# Fitting a Nanobody to a Bacterial EIIA Domain

Where a helix lies beside a strand, a binder must meet two chemical demands at once: covering nonpolar side chains and supplying partners for the polar groups it shields from water. Such a site, bordered by charged loops, was addressed here on a bacterial PTS EIIA type-4 domain-containing protein. All structures and binding effects below are model predictions, not experimental findings.

Target sequence: MTGIVICHKSLAFDLIETASTILGHKEDLHGFSNEKITTEEAVTQIKSLIKTIGDPENVVFMVDLQGGNCWTIAKILTRSHSGYFVLSGVNLPMIFSFLTKKNQLSALDLIHTIEKDAHRGILLEP

Starting nanobody: QVQLVESGGGLVQPGRSLRLSCAASGYSSNFYFMAWYRQAPGKQRELVASITTSGSADYADSVKGRFTISRDNGKNTVYLQMNSLKPEDTAVYYCNVRNIGYWGQGTQVTVSS

Predicted starting complex, target first:
């Protein structure tokens, strides 16, 4: 499973770098910024990135805002390939779950697990 | 794999010029948003100049009027023309593809009498 984080500004890169610092690796995880690029240009660039990675059968897009431009970019990409998935509301728990469990689970089990773990990382306290 | 290779750095006297190049390979499309950053010893990396595919450019205030960013989309190459160099411009200069976050290895620019 390959992960591509798509966010506004530098957010995708900061999330990935934070996770890499804590976990010691960022294997199979890539970032993309929609900064100063049209939706159509972003789709083209991400298709090129996927080709450069080696055309993985399964990709999960982790995006900042459901319904936003990054989400729209990811949704367009999923229309062309049944092995591509979108999760919105990306956070560190989602990325940690991806990086720690990607080699233990099937693609389908992984995407459901990382969605669950993203929610489990959000707790109201005390 | 995407590779970014900077070249054109060196040692020059104040007031002289250098032209940096960044060649990109291993990517199947033209990069849309490219930038030059620099990092002096003991300082944070800072944005110097950026350029879009359409040629829209932005510059840090410290280099406006002295530096010019340009690109050759046919060669997947971005350039930084650095005129009227000052000792304060001494740094390692890095090429960056902003949308995918790829960085070159850097090229040293030293401005000294």
């Amino acid at each position: 499973m390959t992960g591509i984080v798509i966010c506004h500004k530098s957010l995708a890169f900061d999330l990935i770098e934070t996770a890499s610092t804590i976990l010691g690796h960022k294997e199979d995880l890539h970032g993309f910024s929609n900064e100063k690029i049209t939706t159509e240009e972003a789709v083209t660039q991400i298709k090129s990135l996927i080709k450069t990675i080696g055309d993985p059968e399964n990709v999960v897009f982790m995006v900042d805002l459901q319904g936003g431009n990054c989400w729209t970019i990811a949704k367009i990409l999923t229309r062309s390939h049944s092995g591509y998935f979108v999760l919105s509301g990306v956070n560190l728990p989602m990325i940690f779950s991806f990086l720690t469990k990607k080699n233990q689970l099937s693609a389908l089990d992984l995407i459901h697990t990382i969605e669950k773990d993203a929610h489990r990382g959000i707790l109201l306290e005390p | 794999q995407v590779q970014l290779v900077e070249s054109g750095g060196g040692l020059v006297q104040p007031g002289r010029s250098l032209r940096l190049s960044c060649a990109a390979s291993g990517y199947s499309s033209n990069f849309y948003f490219m930038a030059w950053y620099r990092q002096a010893p003991g300082k944070q990396r800072e944005l110097v100049a950026s350029i879009t595919t359409s040629g829209s450019a932005d510059y840090a205030d410290s280099v406006k009027g002295r530096f010019t960013i340009s690109r050759d989309n046919g060669k997947n190459t971005v350039y930084l023309q650095m005129n009227s160099l000052k000792p304060e411009d001494t740094a390692v200069y890095y090429c960056n593809v902003r949308n995918i976050g790829y960085w070159g290895q850097g090229t040293q620019v030293t401005v000294s009498s």

Numbering runs sequentially along each chain, not by an antibody scheme. Target residues are labelled as such; all others belong to the nanobody. Initially, CDR1 lay against the helix bearing target Q45, S48 and L49, while CDR3 met the strand at target F32 and S33. Each trial was compared with the template, the best design up to that point.

## Trial 1

F31->L/G101->R replaced a CDR1 ring that grazed target Q45 and a CDR3 glycine that brushed target F13. The pair was computed to be favorable and became the template. R101 hydrogen-bonded to target S10 and packed against target F13, plausibly because arginine combines a long aliphatic stem with a polar tip. The L31 backbone bonded to target Q45 and T53 engaged target E41, although Y27, S29 and N30 lost bonds to target Q45.

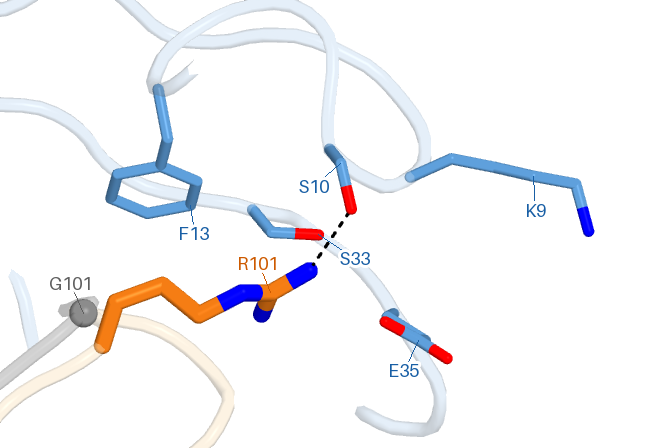
G101->R near target S10, F13 and E35, with the old side chain gray, the new one orange and target residues blue. Here and below, any dashes link polar atoms that lie close in one sampled model; only those that persist from model to model count as bonds in the text.

## Trial 2

In Y27->F/N99->R, the tyrosine had rested on target S48. N99, in CDR3, had packed against target F32 and I37, paired backbone to backbone with target S33, and hydrogen-bonded to the main chain of target S33 and E35. The change was computed to be strongly unfavorable, leaving no reliable binding mode. Arginine may have been too long to reproduce asparagine's close-range bonds.

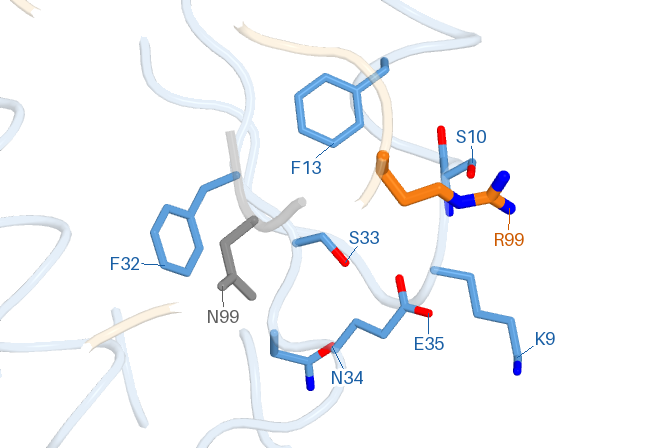
N99->R laid onto the template pose, near target F32, S33 and E35.

## Trial 3

Y27->E/N99->Y altered the same contacts, at target S48 and along the strand. Again the result was computed to be strongly unfavorable, and the nanobody could not be placed with confidence. A rigid phenol would probably struggle to reach the backbone groups that the small amide had served.

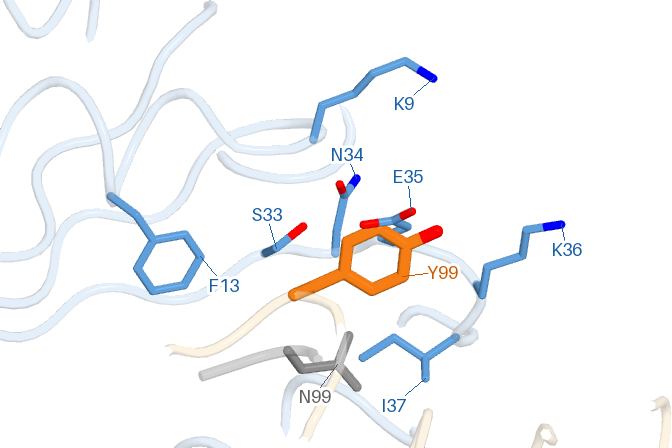
N99->Y laid onto the template pose, near target S33, E35 and I37.

## Trial 4

N99->R/Y102->T changed the strand-binding asparagine and a CDR3 tyrosine that lightly touched target H30 and L49. This was computed to be highly unfavorable, with no dependable pose. Arginine had now fared badly with different partners, casting suspicion on position 99 without isolating it.

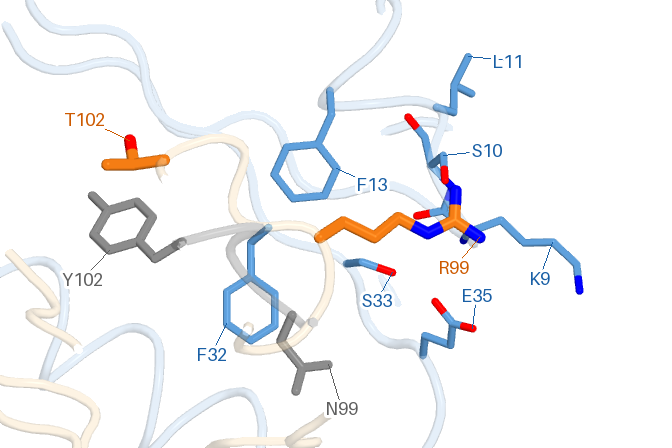
N99->R/Y102->T laid onto the template pose, near target F13, F32 and S33.

## Trial 5

Y32->R/N99->P replaced a CDR1 ring that only skimmed target Q45, together with the asparagine bonded to target S33 and E35. The combination was computed to be strongly unfavorable, and no convincing complex emerged. Proline lacks both a side-chain amide and a backbone NH, which likely suited it poorly to pairing with a strand.

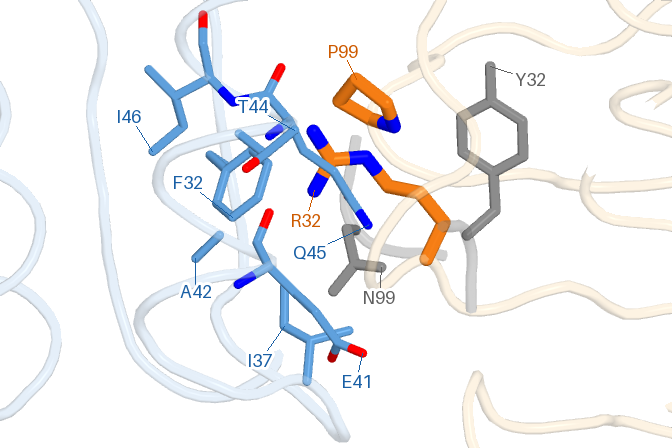
Y32->R/N99->P laid onto the template pose, near target F32, I37 and Q45.

## Trial 6

Before L31->G/R101->P, the leucine backbone bonded to target Q45 and the arginine engaged target S10 and F13. These mutations were computed to be very unfavorable, and the pose became uncertain. Besides removing arginine's contacts, they may have loosened CDR1 with glycine and constrained CDR3 with proline.

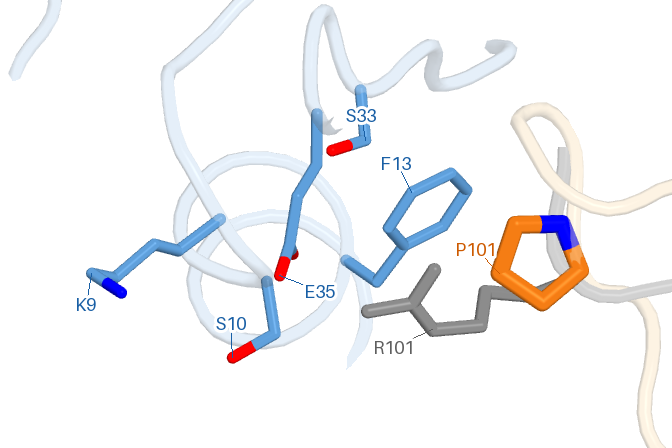
R101->P near target S10, F13 and E35.

## Trial 7

L31->N/N99->F altered the residue whose backbone met target Q45 and the asparagine beside target S33. The outcome was computed to be unfavorable. In a shifted pose, N31 kept the backbone bond, and F99 kept the packing and strand pairing but lacked asparagine's additional bonds, a likely cost. Y32 gained contacts with target S48 and L49, while F33 left target E35 and K36 and T53 lost its bond to target E41.

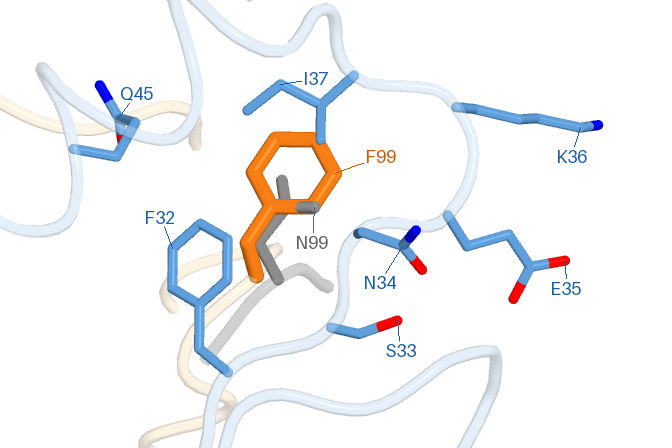
N99->F near target F32, S33, E35 and I37.

## Trial 8

I100->Q/Y102->S made two CDR3 positions more polar: I100 had packed on target F32, and Y102 had grazed target H30 and L49. The pair was computed to be strongly unfavorable and gave no trustworthy pose. Glutamine and serine presumably offered poor cover for this largely nonpolar patch.

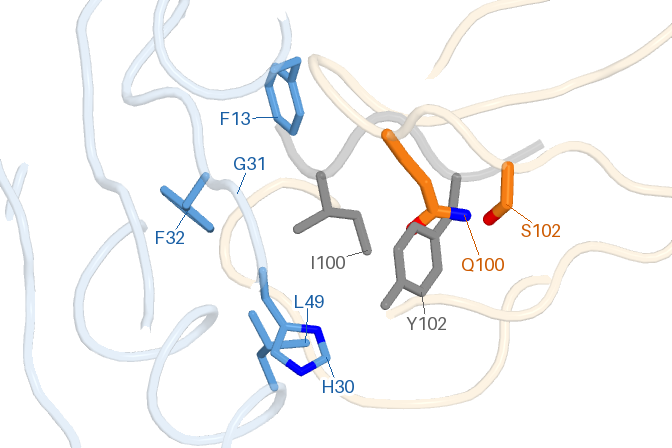
I100->Q/Y102->S laid onto the template pose, near target H30, F32 and L49.

## Trial 9

Y27->R/T53->S replaced the ring on target S48 and a CDR2 threonine that packed against and hydrogen-bonded to target E41. Computed to be favorable, this variant became the template. R27 found no steady partner, S53 kept the hydrogen bond without the packing, and the N30 backbone regained target Q45. The contacts did not clearly explain the gain.

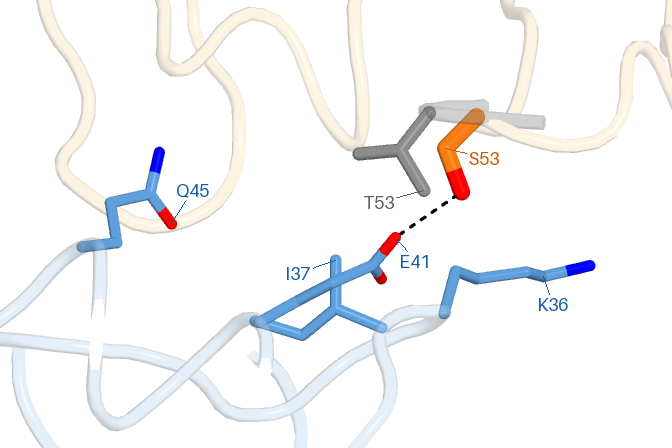
T53->S near target I37, E41 and Q45.

## Trial 10

F33->T/I100->F removed a CDR1 ring from target E35 and K36 and enlarged the residue on target F32. The exchange was computed to be unfavorable. The pose shifted, with F100 reaching target F32, Q45, I46 and L49 and Y102 engaging target H30 and L49. However, T33 scarcely met target Q45, Y32 left target I37, and R98 approached the like-charged target K36. These costs may have outweighed the broader packing.

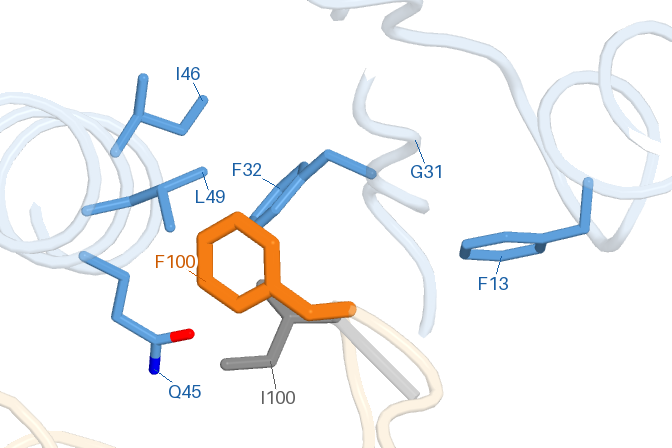
I100->F near target F32, Q45, I46 and L49.

## Trial 11

S53->Y/R101->L replaced the hydroxyl bonded to target E41 and the arginine at target S10 and F13. It was computed to be strongly unfavorable, with no credible placement. Tyrosine may have been too bulky for serine's site, and leucine could not hydrogen-bond through its side chain.

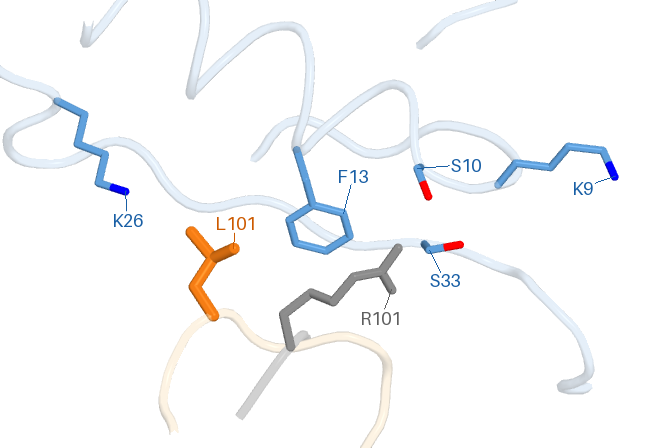
R101->L laid onto the template pose, near target S10 and F13.

## Trial 12

N30->S/I100->V shortened a CDR1 residue whose backbone bonded to target Q45 and the isoleucine against target F32. Modest as they were, the mutations were computed to be highly unfavorable, leaving the pose unresolved. Valine may have underfilled the nonpolar patch, though the serine could also have contributed.

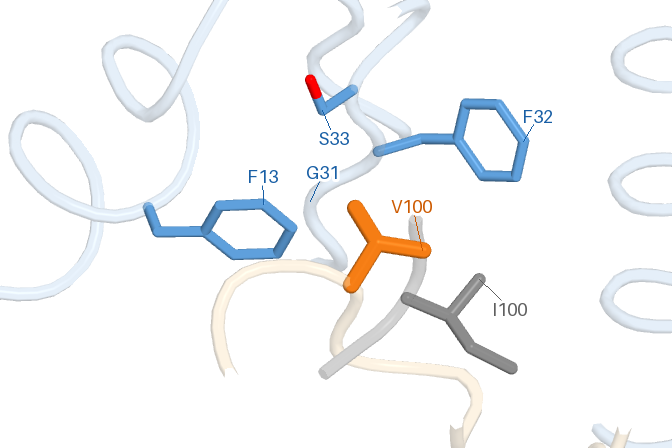
I100->V near target F13, G31 and F32.

## Trial 13

R27->I/I100->F changed an arginine without a steady partner and the isoleucine on target F32. This pair was computed to be favorable and was carried forward. As the pose shifted, I27 brushed target T52 and F100 spanned target F32, Q45, I46 and L49. Y32 moved from target I37 to target S48 and L49, while F33 packed on target I37. Comparison with trial 10 suggested that F100 suited the space between strand and helix when F33 was retained, although position 27 also differed.

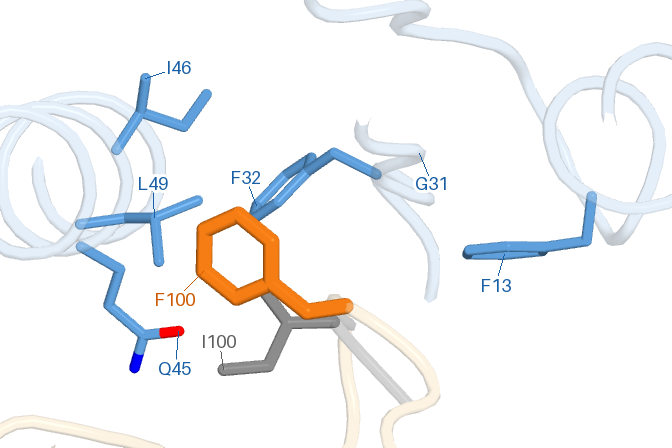
I100->F near target F32, I46 and L49.

## Trial 14

G26->T/F100->Y altered a CDR1 glycine barely touching target T52 and the ring among target F32, Q45, I46 and L49. The result was computed to be strongly unfavorable, and no pose was well supported. Burying a hydroxyl there may have been costly, or threonine may have restricted the loop.

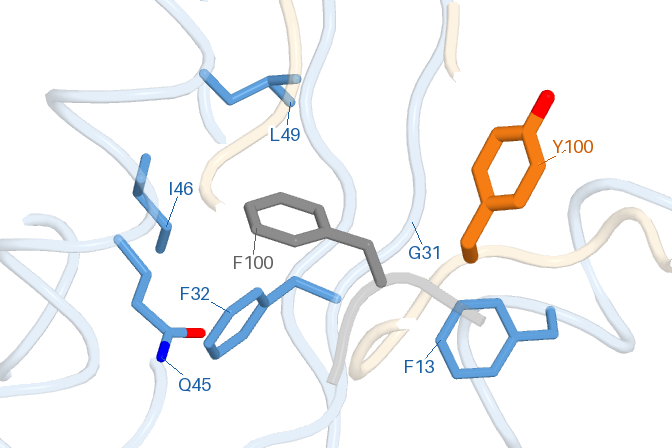
F100->Y laid onto the template pose, near target F32, I46 and L49.

## Trial 15

F33->S/N99->F replaced the ring now lying on target I37 and E41 and the asparagine bonded to target S33 and E35. It was computed to be strongly unfavorable. S33 hydrogen-bonded to target Q45, and F99 kept the strand pairing while packing on target F32, K36 and I37. Asparagine's extra bonds disappeared, as did a salt bridge that R101 had formed with target E35. The new contacts apparently could not repay these losses and that of the F33 ring.

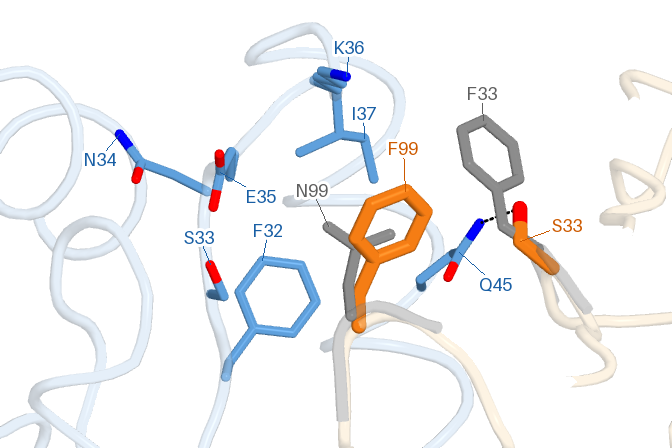
F33->S/N99->F near target S33, E35, I37 and Q45.

## Trial 16

Y32->F/S53->T changed a tyrosine that packed on target Q45 and S48 and bonded to the backbone of target L49, plus the serine bonded to target E41. The pair was computed to be favorable and became the template. F32 packed against all three helix residues, T53 preserved the bond to target E41, and I27 settled on target T52. Closer nonpolar packing may have outweighed the lost hydrogen bond.

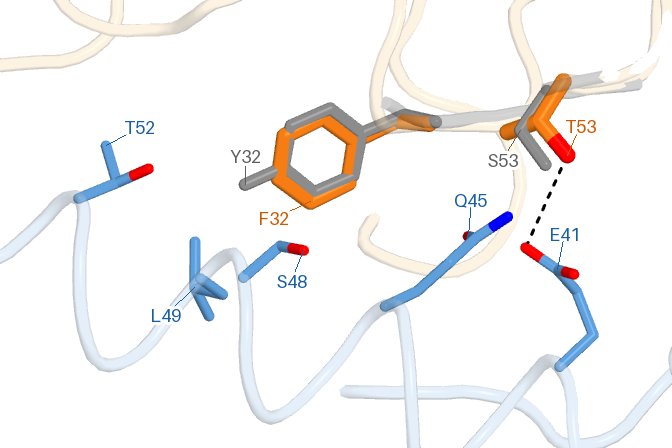
Y32->F/S53->T near target E41, Q45, S48 and L49.

## Trial 17

G26->D/F33->M replaced the glycine grazing target T52 and the ring on target I37, E41 and Q45. The change was computed to be unfavorable. D26 made little contact, while M33 packed only on target I37 and bonded through its backbone to target Q45. T53 lost its bond to target E41, and R98 neared the positive target K36. Flexible methionine perhaps supported this region less well than a flat ring.

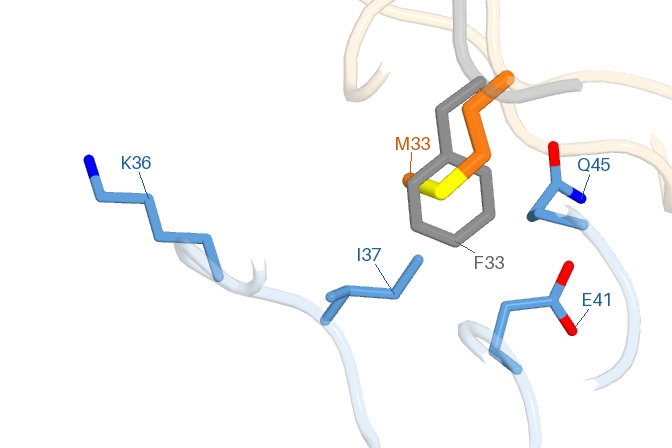
F33->M near target I37, E41 and Q45.

## Trial 18

F32->S/R101->K altered the ring on target Q45, S48 and L49 and the arginine engaging target S10, F13 and E35. This was computed to be very unfavorable. In a shifted pose, S32 hydrogen-bonded to target Q45, and K101 retained only the packing on target F13. CDR1 also lost contacts with target I37, S48 and T52. Positive charge alone seemed unable to replace arginine's branched tip, though the missing ring could equally have mattered.

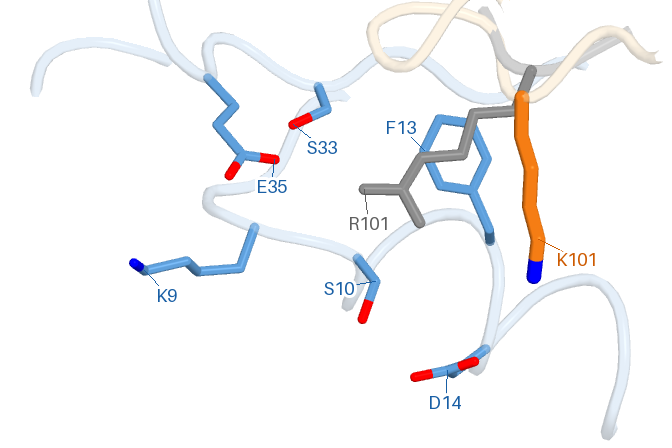
R101->K near target S10, F13 and E35.

## Trial 19

F32->L/F33->D replaced adjacent rings, one on target Q45, S48 and L49, the other on target I37, E41 and Q45. The pair was computed to be strongly unfavorable. L32 kept target S48 and L49, but D33 met only target Q45. Bonds from T53 to target E41 and from R98 to the backbone of target K36 were lost. Reduced packing and a carboxylate near target E41 were plausible causes.

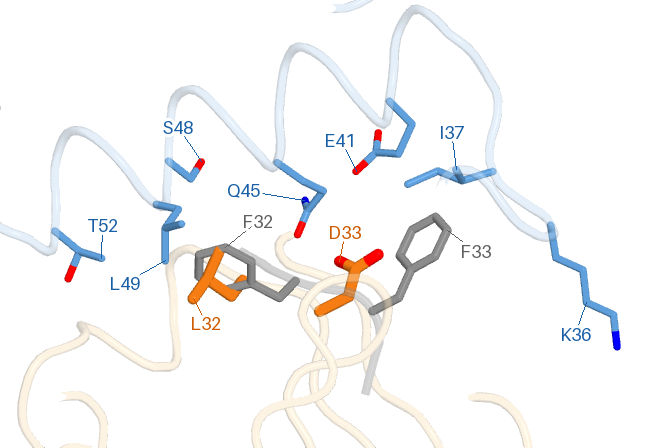
F32->L/F33->D near target I37, E41, Q45 and L49.

## What the target wants

The best design came from trial 16 and carried Y27->I/F31->L/Y32->F/I100->F/G101->R. It was computed to be far more favorable than the start, with a confidently modelled interface.

Final nanobody: QVQLVESGGGLVQPGRSLRLSCAASGISSNLFFMAWYRQAPGKQRELVASITTSGSADYADSVKGRFTISRDNGKNTVYLQMNSLKPEDTAVYYCNVRNFRYWGQGTQVTVSS

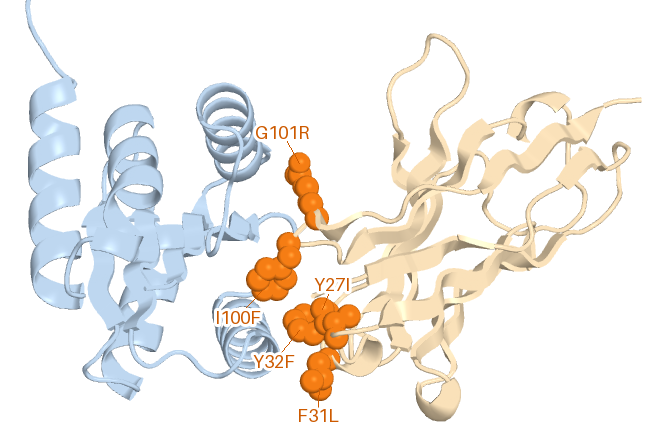
The final complex, with the target pale blue, the nanobody pale orange and side chains differing from the start as orange spheres.

Because mutations came in pairs, individual preferences remained inferences. Along the strand, the predictions favored the compact amide of N99, bonding to the backbone of target S33 and E35; every variant replacing it fared worse. They also favored arginine at 101, reaching target S10, F13 and E35, with R98 bonded to the backbone of target K36 and Y102 meeting target H30 and L49.

Toward the helix, the predictions favored plain aromatic rings: F100 among target F32, I46 and L49, F32 on target Q45, S48 and L49, and F33 over target I37 and E41. Aliphatic I27 and L31 covered target T52 and S48, and a small hydroxyl side chain at 53 served target E41.

The predictions argued against proline in the contacting part of CDR3, bulky residues at 99, small or polar residues at 100, and replacing the ring at 33. Overall, they favored hydrogen-bonding groups along the strand and its neighboring loops, and broad nonpolar faces against the helix.